# Minibinder substitutions against an IS110 family transposase

The target was an IS110 family transposase from Gammaproteobacteria.

Target sequence: MSSWVGIDVSKNTLAVWVRPSGVNFIVCNSSEGHQALLLNLAEIQVERVLLEATGGYERAVMGCLAQAGHLVVRINPRRARAFAQAMGKLVKTDPVDAGVLAHLAQVIEPSACQPVSLARD

Starting binder: QNVIERYIRVLKYLIKNGGSDEIIEIVFSRFKKAAKKRGYSKKKIRKLMKMVKKLIKKYLKKRQ

Here is the predicted structure of the unmutated complex.
């Protein structure tokens, strides 16, 4: 089953959300945390990983994910918020978080979707 | 589908970047389970395992 991942990148932590399952977890933004991230995602059919630019804290984890073969997209925070608002996904009490980013990962490239799909799992 | 290839790439990453033997073994075990769960043939699983073991052997410093 296809999944889409959002990562809320901070200096010291990565908050990870997997859509549509709702699986989420936090790892350290460190070499050890990146290895744990790869382990957690390896059994999931991840179509795309989306994260916001964070002034450089995202650089190492982007490289890590790319080496593991993930399609990683870095998006401007203003564009992420605009997309979330346009799609009706912005939660009034939240900033753009990993869950919103995971949803954006799913919708940004609809051309990758199957042409027509009925009665699938 | 892409999950099995992902596991192979994760193993390559861990070997190249100094992943511990413990995490490599965990990933290898999960790779095998994931392939079985997805209905991969016994022949195909054996072929993939042989390739992965060859990569592990090549990059681990067993000759140190």
């Amino acid at each position: 089953m296809s999944s889409w991942v959002g990562i809320d990148v901070s200096k010291n932590t990565l908050a990870v959300w997997v859509r549509p399952s709702g699986v989420n977890f936090i790892v350290c933004n460190s070499s050890e945390g990146h290895q744990a991230l790869l382990l957690n995602l390896a059994e999931i059919q991840v179509e795309r990983v989306l994260l916001e630019a964070t002034g450089g804290y995202e650089r190492a984890v982007m490289g890590c994910l790319a080496q593991a073969g993930h399609l990683v997209v870095r998006i401007n925070p203003r564009r992420a918020r605009a997309f979330a608002q346009a799609m009706g996904k912005l939660v009034k009490t939240d900033p753009v978080d990993a869950g919103v980013l995971a949803h954006l990962a799913q919708v940004i490239e609809p051309s990758a979707c199957q042409p027509v799909s009925l009665a699938r799992d | 589908q892409n999950v099995i290839e992902r596991y192979i790439r994760v193993l390559k990453y861990l070997i190249k970047n100094g992943g511990s033997d413990e995490i490599i073994e965990i990933v290898f075990s999960r790779f095998k389970k994931a392939a079985k769960k997805r209905g991969y043939s016994k022949k195909k699983i054996r072929k993939l395992m042989k390739m992965v073991k060859k990569l592990i052997k090549k990059y681990l410093k067993k000759r140190q």

All structures and outcomes here were computed, and none was confirmed by experiment.

Round 1. Y13E was predicted to weaken binding. Binder Y13 had rested against target L38, C64 and Q67, and with glutamate the binder could not be placed reliably. A short, charged side chain probably made a poor cover for this largely nonpolar patch. The starting design remained the incumbent.

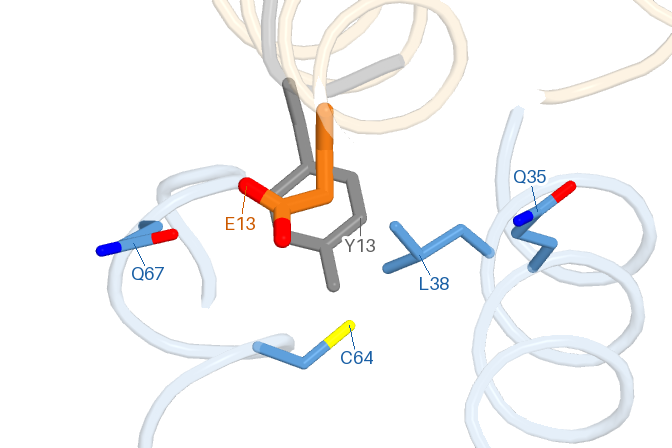
Y13E, with the old side chain in gray, the new one in orange, and target Q35, L38, C64 and Q67 in blue. Throughout, dashed lines are the polar contacts of just the one model drawn; a bond that most other predictions lack is treated as absent in the text.

Round 2. After R6L and R38T, the binder was expected to bind more loosely. Binder R6 had lain against target H70, while binder R38 only grazed target E43. No dependable complex emerged, and neither substitution could be blamed alone. Both were dropped.

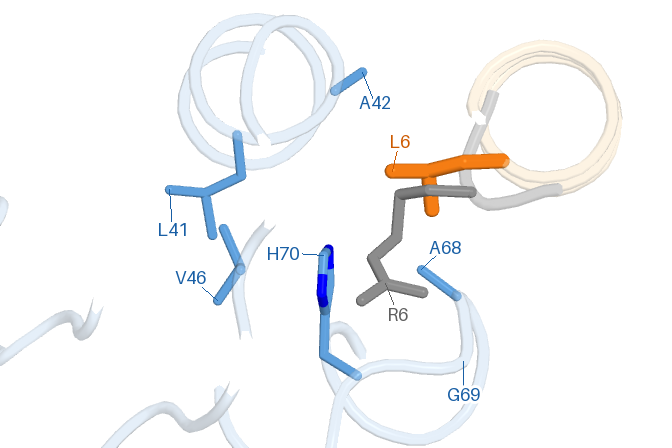
R6L, with target L41, A42, A68 and H70.

Round 3. V27G left the binder holding the target far more tightly in the prediction. Position 27, in the binder's second helix, only brushed target L39 before and after. The gains came on the first helix: binder R6 left target H70 to hydrogen-bond with the backbone of target A42 and E43, and binder Y7 reached target L39. Removing the valine side chain may have let the helices settle differently against the target. This design became the incumbent.

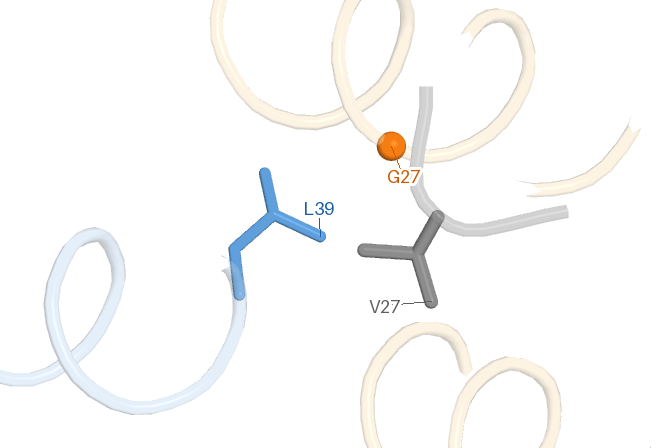
V27G, with target L39.

Round 4. What Y7F produced was weaker predicted binding. Binder Y7 had touched target L39, A42 and E43 and hydrogen-bonded to E43. Phenylalanine, lacking the hydroxyl, lost that bond and the L39 contact, and binder R6 lost its bonds to the target backbone. The hydroxyl plausibly helped hold this stretch of helix in position. Tyrosine was kept.

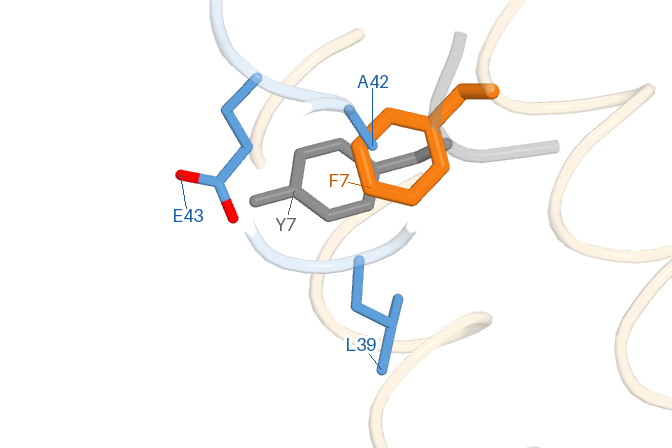
Y7F, with target L39, A42 and E43.

Round 5. With R9K and S20A, the complex was predicted to form far less readily. Binder K9 still touched target A68 but lost arginine's hydrogen bond to its backbone, while binder position 20 stayed marginal to target Q35. Binder R6 abandoned the backbone of target A42, E43 and I44 for target A68 and H70. That shift may explain the loss, though it could not be traced to one substitution. Neither was kept.

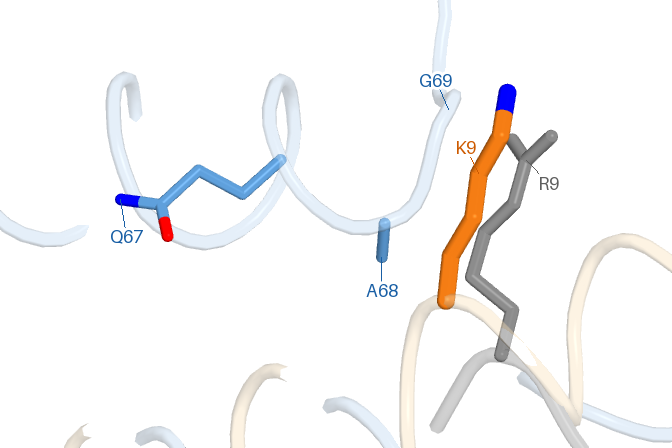
R9K, with target Q67, A68 and G69.

Round 6. The computed outcome of G19V was a large loss of binding. In the binder's loop, valine pressed against target Q35, which glycine had hardly reached. Binder L14 gained contact with target L39, but binder Y7 and I26 lost theirs, and the backbone of binder N17 lost its hydrogen bond to target Q35. The loop may have needed glycine's small size or backbone freedom. The incumbent stood.

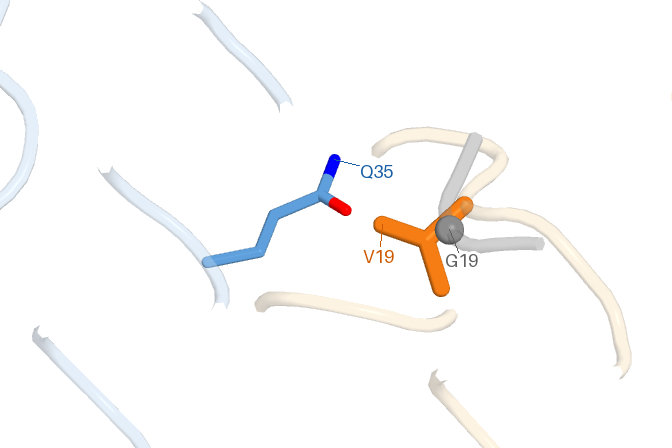
G19V, with target Q35.

Round 7. Y7W was expected to weaken binding. Tryptophan kept contact with target L39 and A42 and hydrogen-bonded to the A42 backbone, but gave up target E43. Binder R6 again lost backbone bonds and returned to target H70. Together with round 4, this suggested that an aromatic ring was not enough without tyrosine's bond to target E43. Tyrosine stayed.

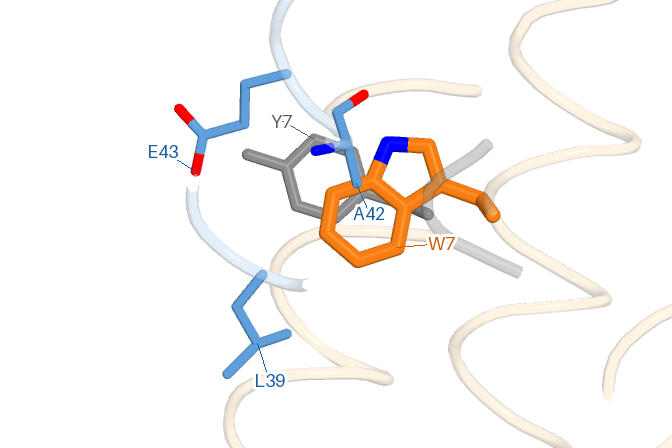
Y7W, with target L39, A42 and E43.

Round 8. After R6K and R9L, the modelled binder bound more loosely. Binder R6 had hydrogen-bonded to the backbone of target A42, E43 and I44, and binder R9 to that of target A68. The lysine touched target A42 and H70 and the leucine touched target A68, but none of those bonds survived. Arginine's broad tip can bridge several carbonyls, which lysine does less well and leucine cannot do. Either substitution could have caused the loss, and both were discarded.

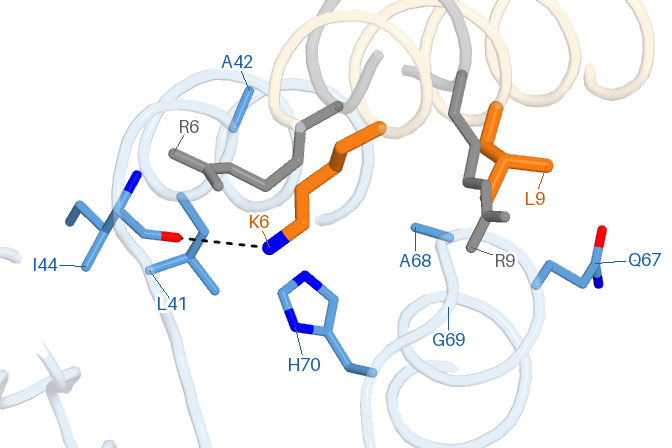
R6K and R9L, with target A42, I44, A68 and H70.

Round 9. L11F and L14F left the binder with a tighter predicted hold on the target. Binder position 11 had no lasting target contact in either form. Binder F14 kept leucine's contact with target Q35 and extended to target L39, a suitable nonpolar partner for its ring. New hydrogen bonds joined binder N17 to target Q67 and the binder S20 backbone to target Q35, although some contacts elsewhere lapsed. F14 offered the more direct explanation but was never tested alone. Both substitutions entered the incumbent.

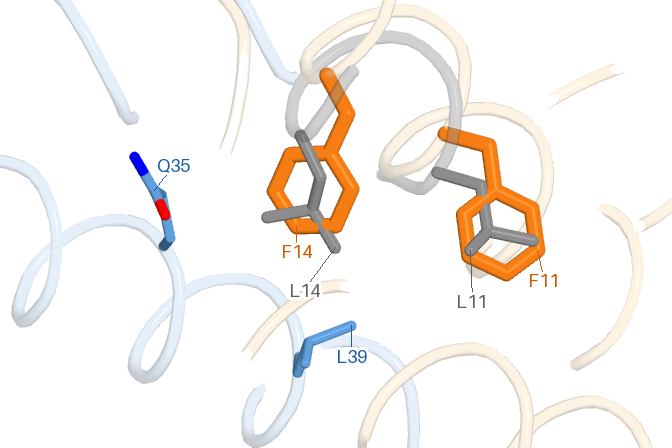
L14F and L11F, with target Q35 and L39.

Round 10. I23L and R30N produced much weaker computed binding. Like isoleucine, binder L23 lay against target E32, Q35 and A36. The shorter binder N30 lost arginine's hydrogen bond to target N40 and only skimmed target E43. Lost reach at position 30, altered branching at position 23, or both might have been responsible. The incumbent was retained.

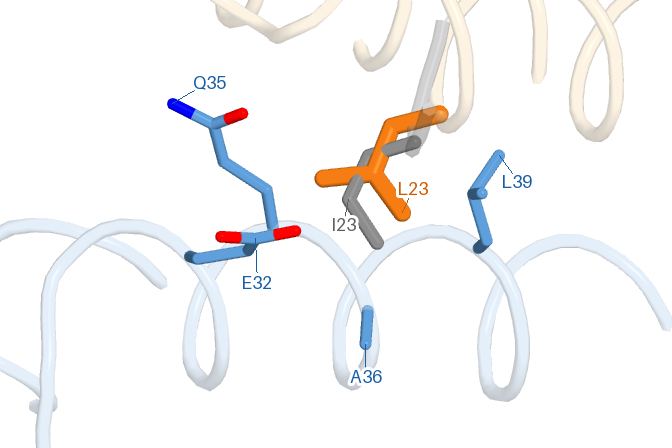
I23L, with target E32, Q35, A36 and L39.

Round 11. With K32R, the modelled complex formed about as readily. Neither residue made steady target contact from this position on the binder's second helix, and the charge was conserved. The substitution was not adopted.

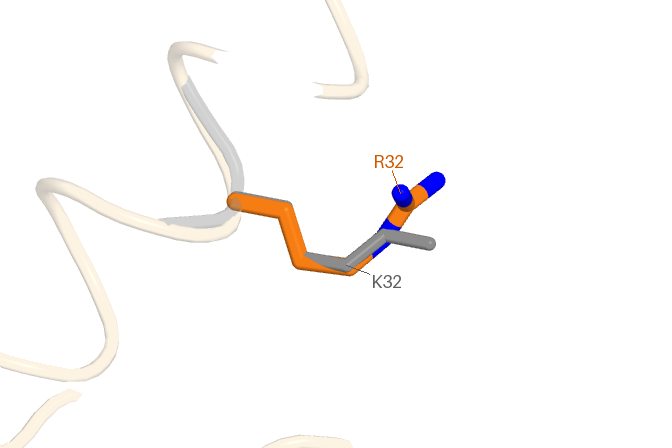
K32R, with no target residue near enough to draw.

Round 12. The predicted outcome of R38Y was no real change in binding. Neither side chain engaged the target consistently. Binder R9 traded contact with target A68 for a bond to the backbone of target G69, and binder Y7 slipped off target L39, with little net effect. The incumbent stayed.

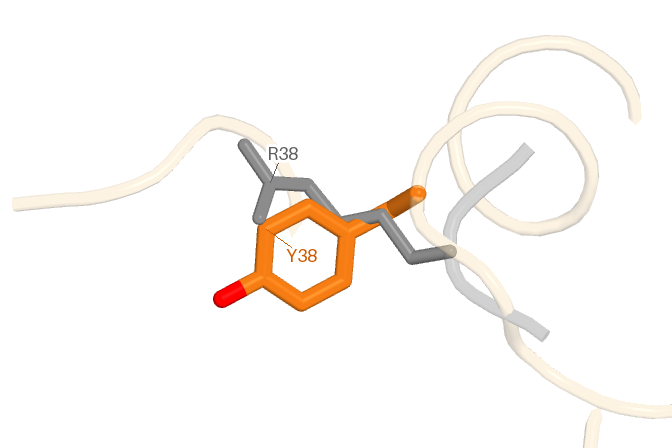
R38Y, with no target residue within drawing range.

Round 13. R38Y with R63H was predicted to leave binding essentially unchanged. Neither binder position had steady target contact before or after. Binder Y7 again lost target L39, suggesting that this particular contact was dispensable. Neither substitution was carried forward.

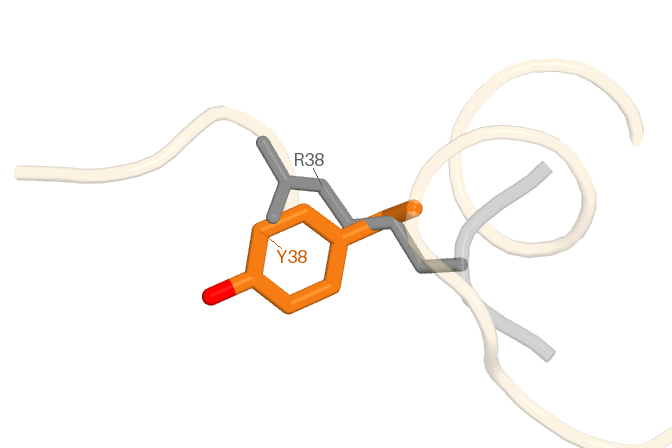
R38Y, with no target residue close enough to show.

Round 14. After Y7F and I23T, the binder was expected to bind more loosely. Binder F7 again lost target L39 and the hydrogen bond to target E43. The smaller, polar binder T23 hydrogen-bonded to target Q35 but no longer covered target E32 and A36. A new salt bridge from binder R30 to target E43 apparently did not compensate. Since Y7F had already done worse alone, the effect of I23T remained unclear. Both were dropped.

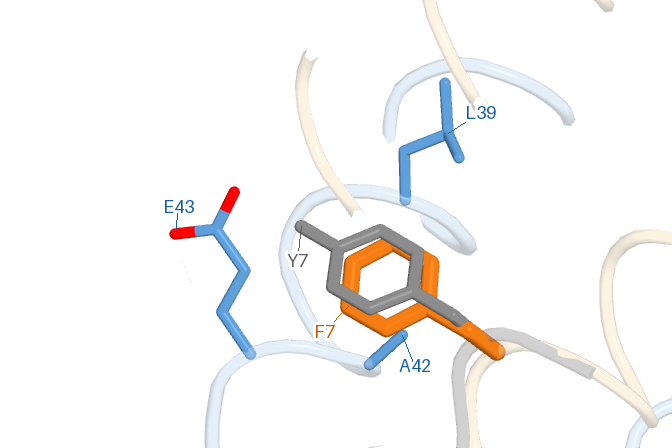
Y7F, with target L39, A42 and E43.

Round 15. Y59M left the modelled binder attached about as tightly. Position 59, on the binder's third helix, had no stable target contact with either residue. Contacts shifted elsewhere, with binder I23 gaining target L39 and the binder S20 backbone losing its bond to target Q35, but the changes seemed to balance. The incumbent was kept.

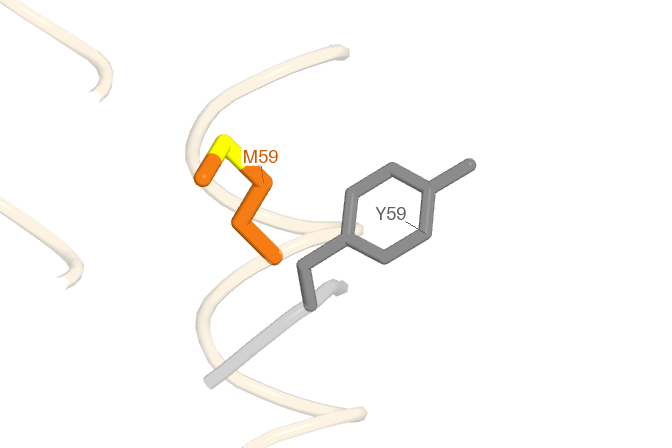
Y59M, with the old binder laid onto the new pose and no target residue near enough to draw.

Round 16. What R6D produced was far weaker predicted binding. Binder R6 had hydrogen-bonded to the backbone of target A42 and I44 and lain against both and target Q45. With aspartate, no reliable binding arrangement was found. Its short, negative side chain cannot donate hydrogen bonds to carbonyls and may also have been repelled by target E43. Arginine stayed.

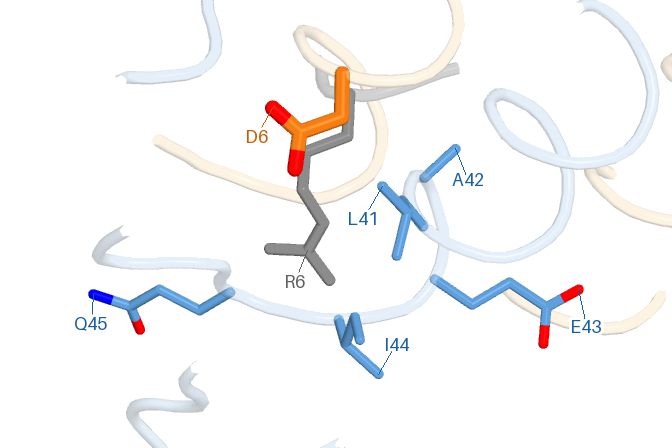
R6D, with target A42, E43, I44 and Q45.

The best design was the incumbent from round 9, carrying L11F, L14F and V27G. It was predicted to bind far better than the start, with a confidently modelled interface.

Final binder: QNVIERYIRVFKYFIKNGGSDEIIEIGFSRFKKAAKKRGYSKKKIRKLMKMVKKLIKKYLKKRQ

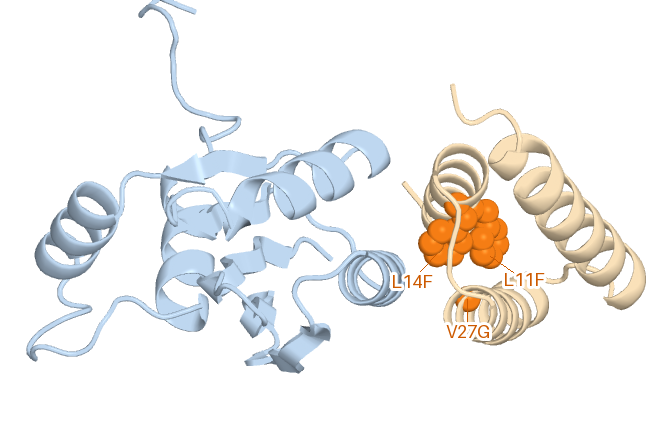
The whole final complex, with the target in pale blue, the binder in pale orange and the side chains that differ from the start as orange spheres.

The predictions favored nonpolar cover over target L38, L39 and A42, bordered by hydrogen bonds. On the binder's first helix, that meant arginine at 6 to reach the backbone of target A42 and I44, tyrosine at 7 to bond with target E43, and tyrosine at 13 over target L38, C64 and Q67. Phenylalanine at 14, introduced together with F11, spanned target Q35 and L39. Glycine was preferred to valine at binder positions 19 and 27, despite hardly touching the target.

Binder V10 and I26 added nonpolar contact and binder N17 a hydrogen bond, but these were never varied. Binder R9, S20, I23 and R30 also met the target and were changed only in unfavorable pairs, so keeping them was the cautious choice. The predictions disfavored acidic residues at binder positions 6 and 13, phenylalanine or tryptophan at 7, and changes that drew binder R6 toward target H70. Substitutions confined to binder positions 32, 38, 59 and 63 offered no clear predicted gain.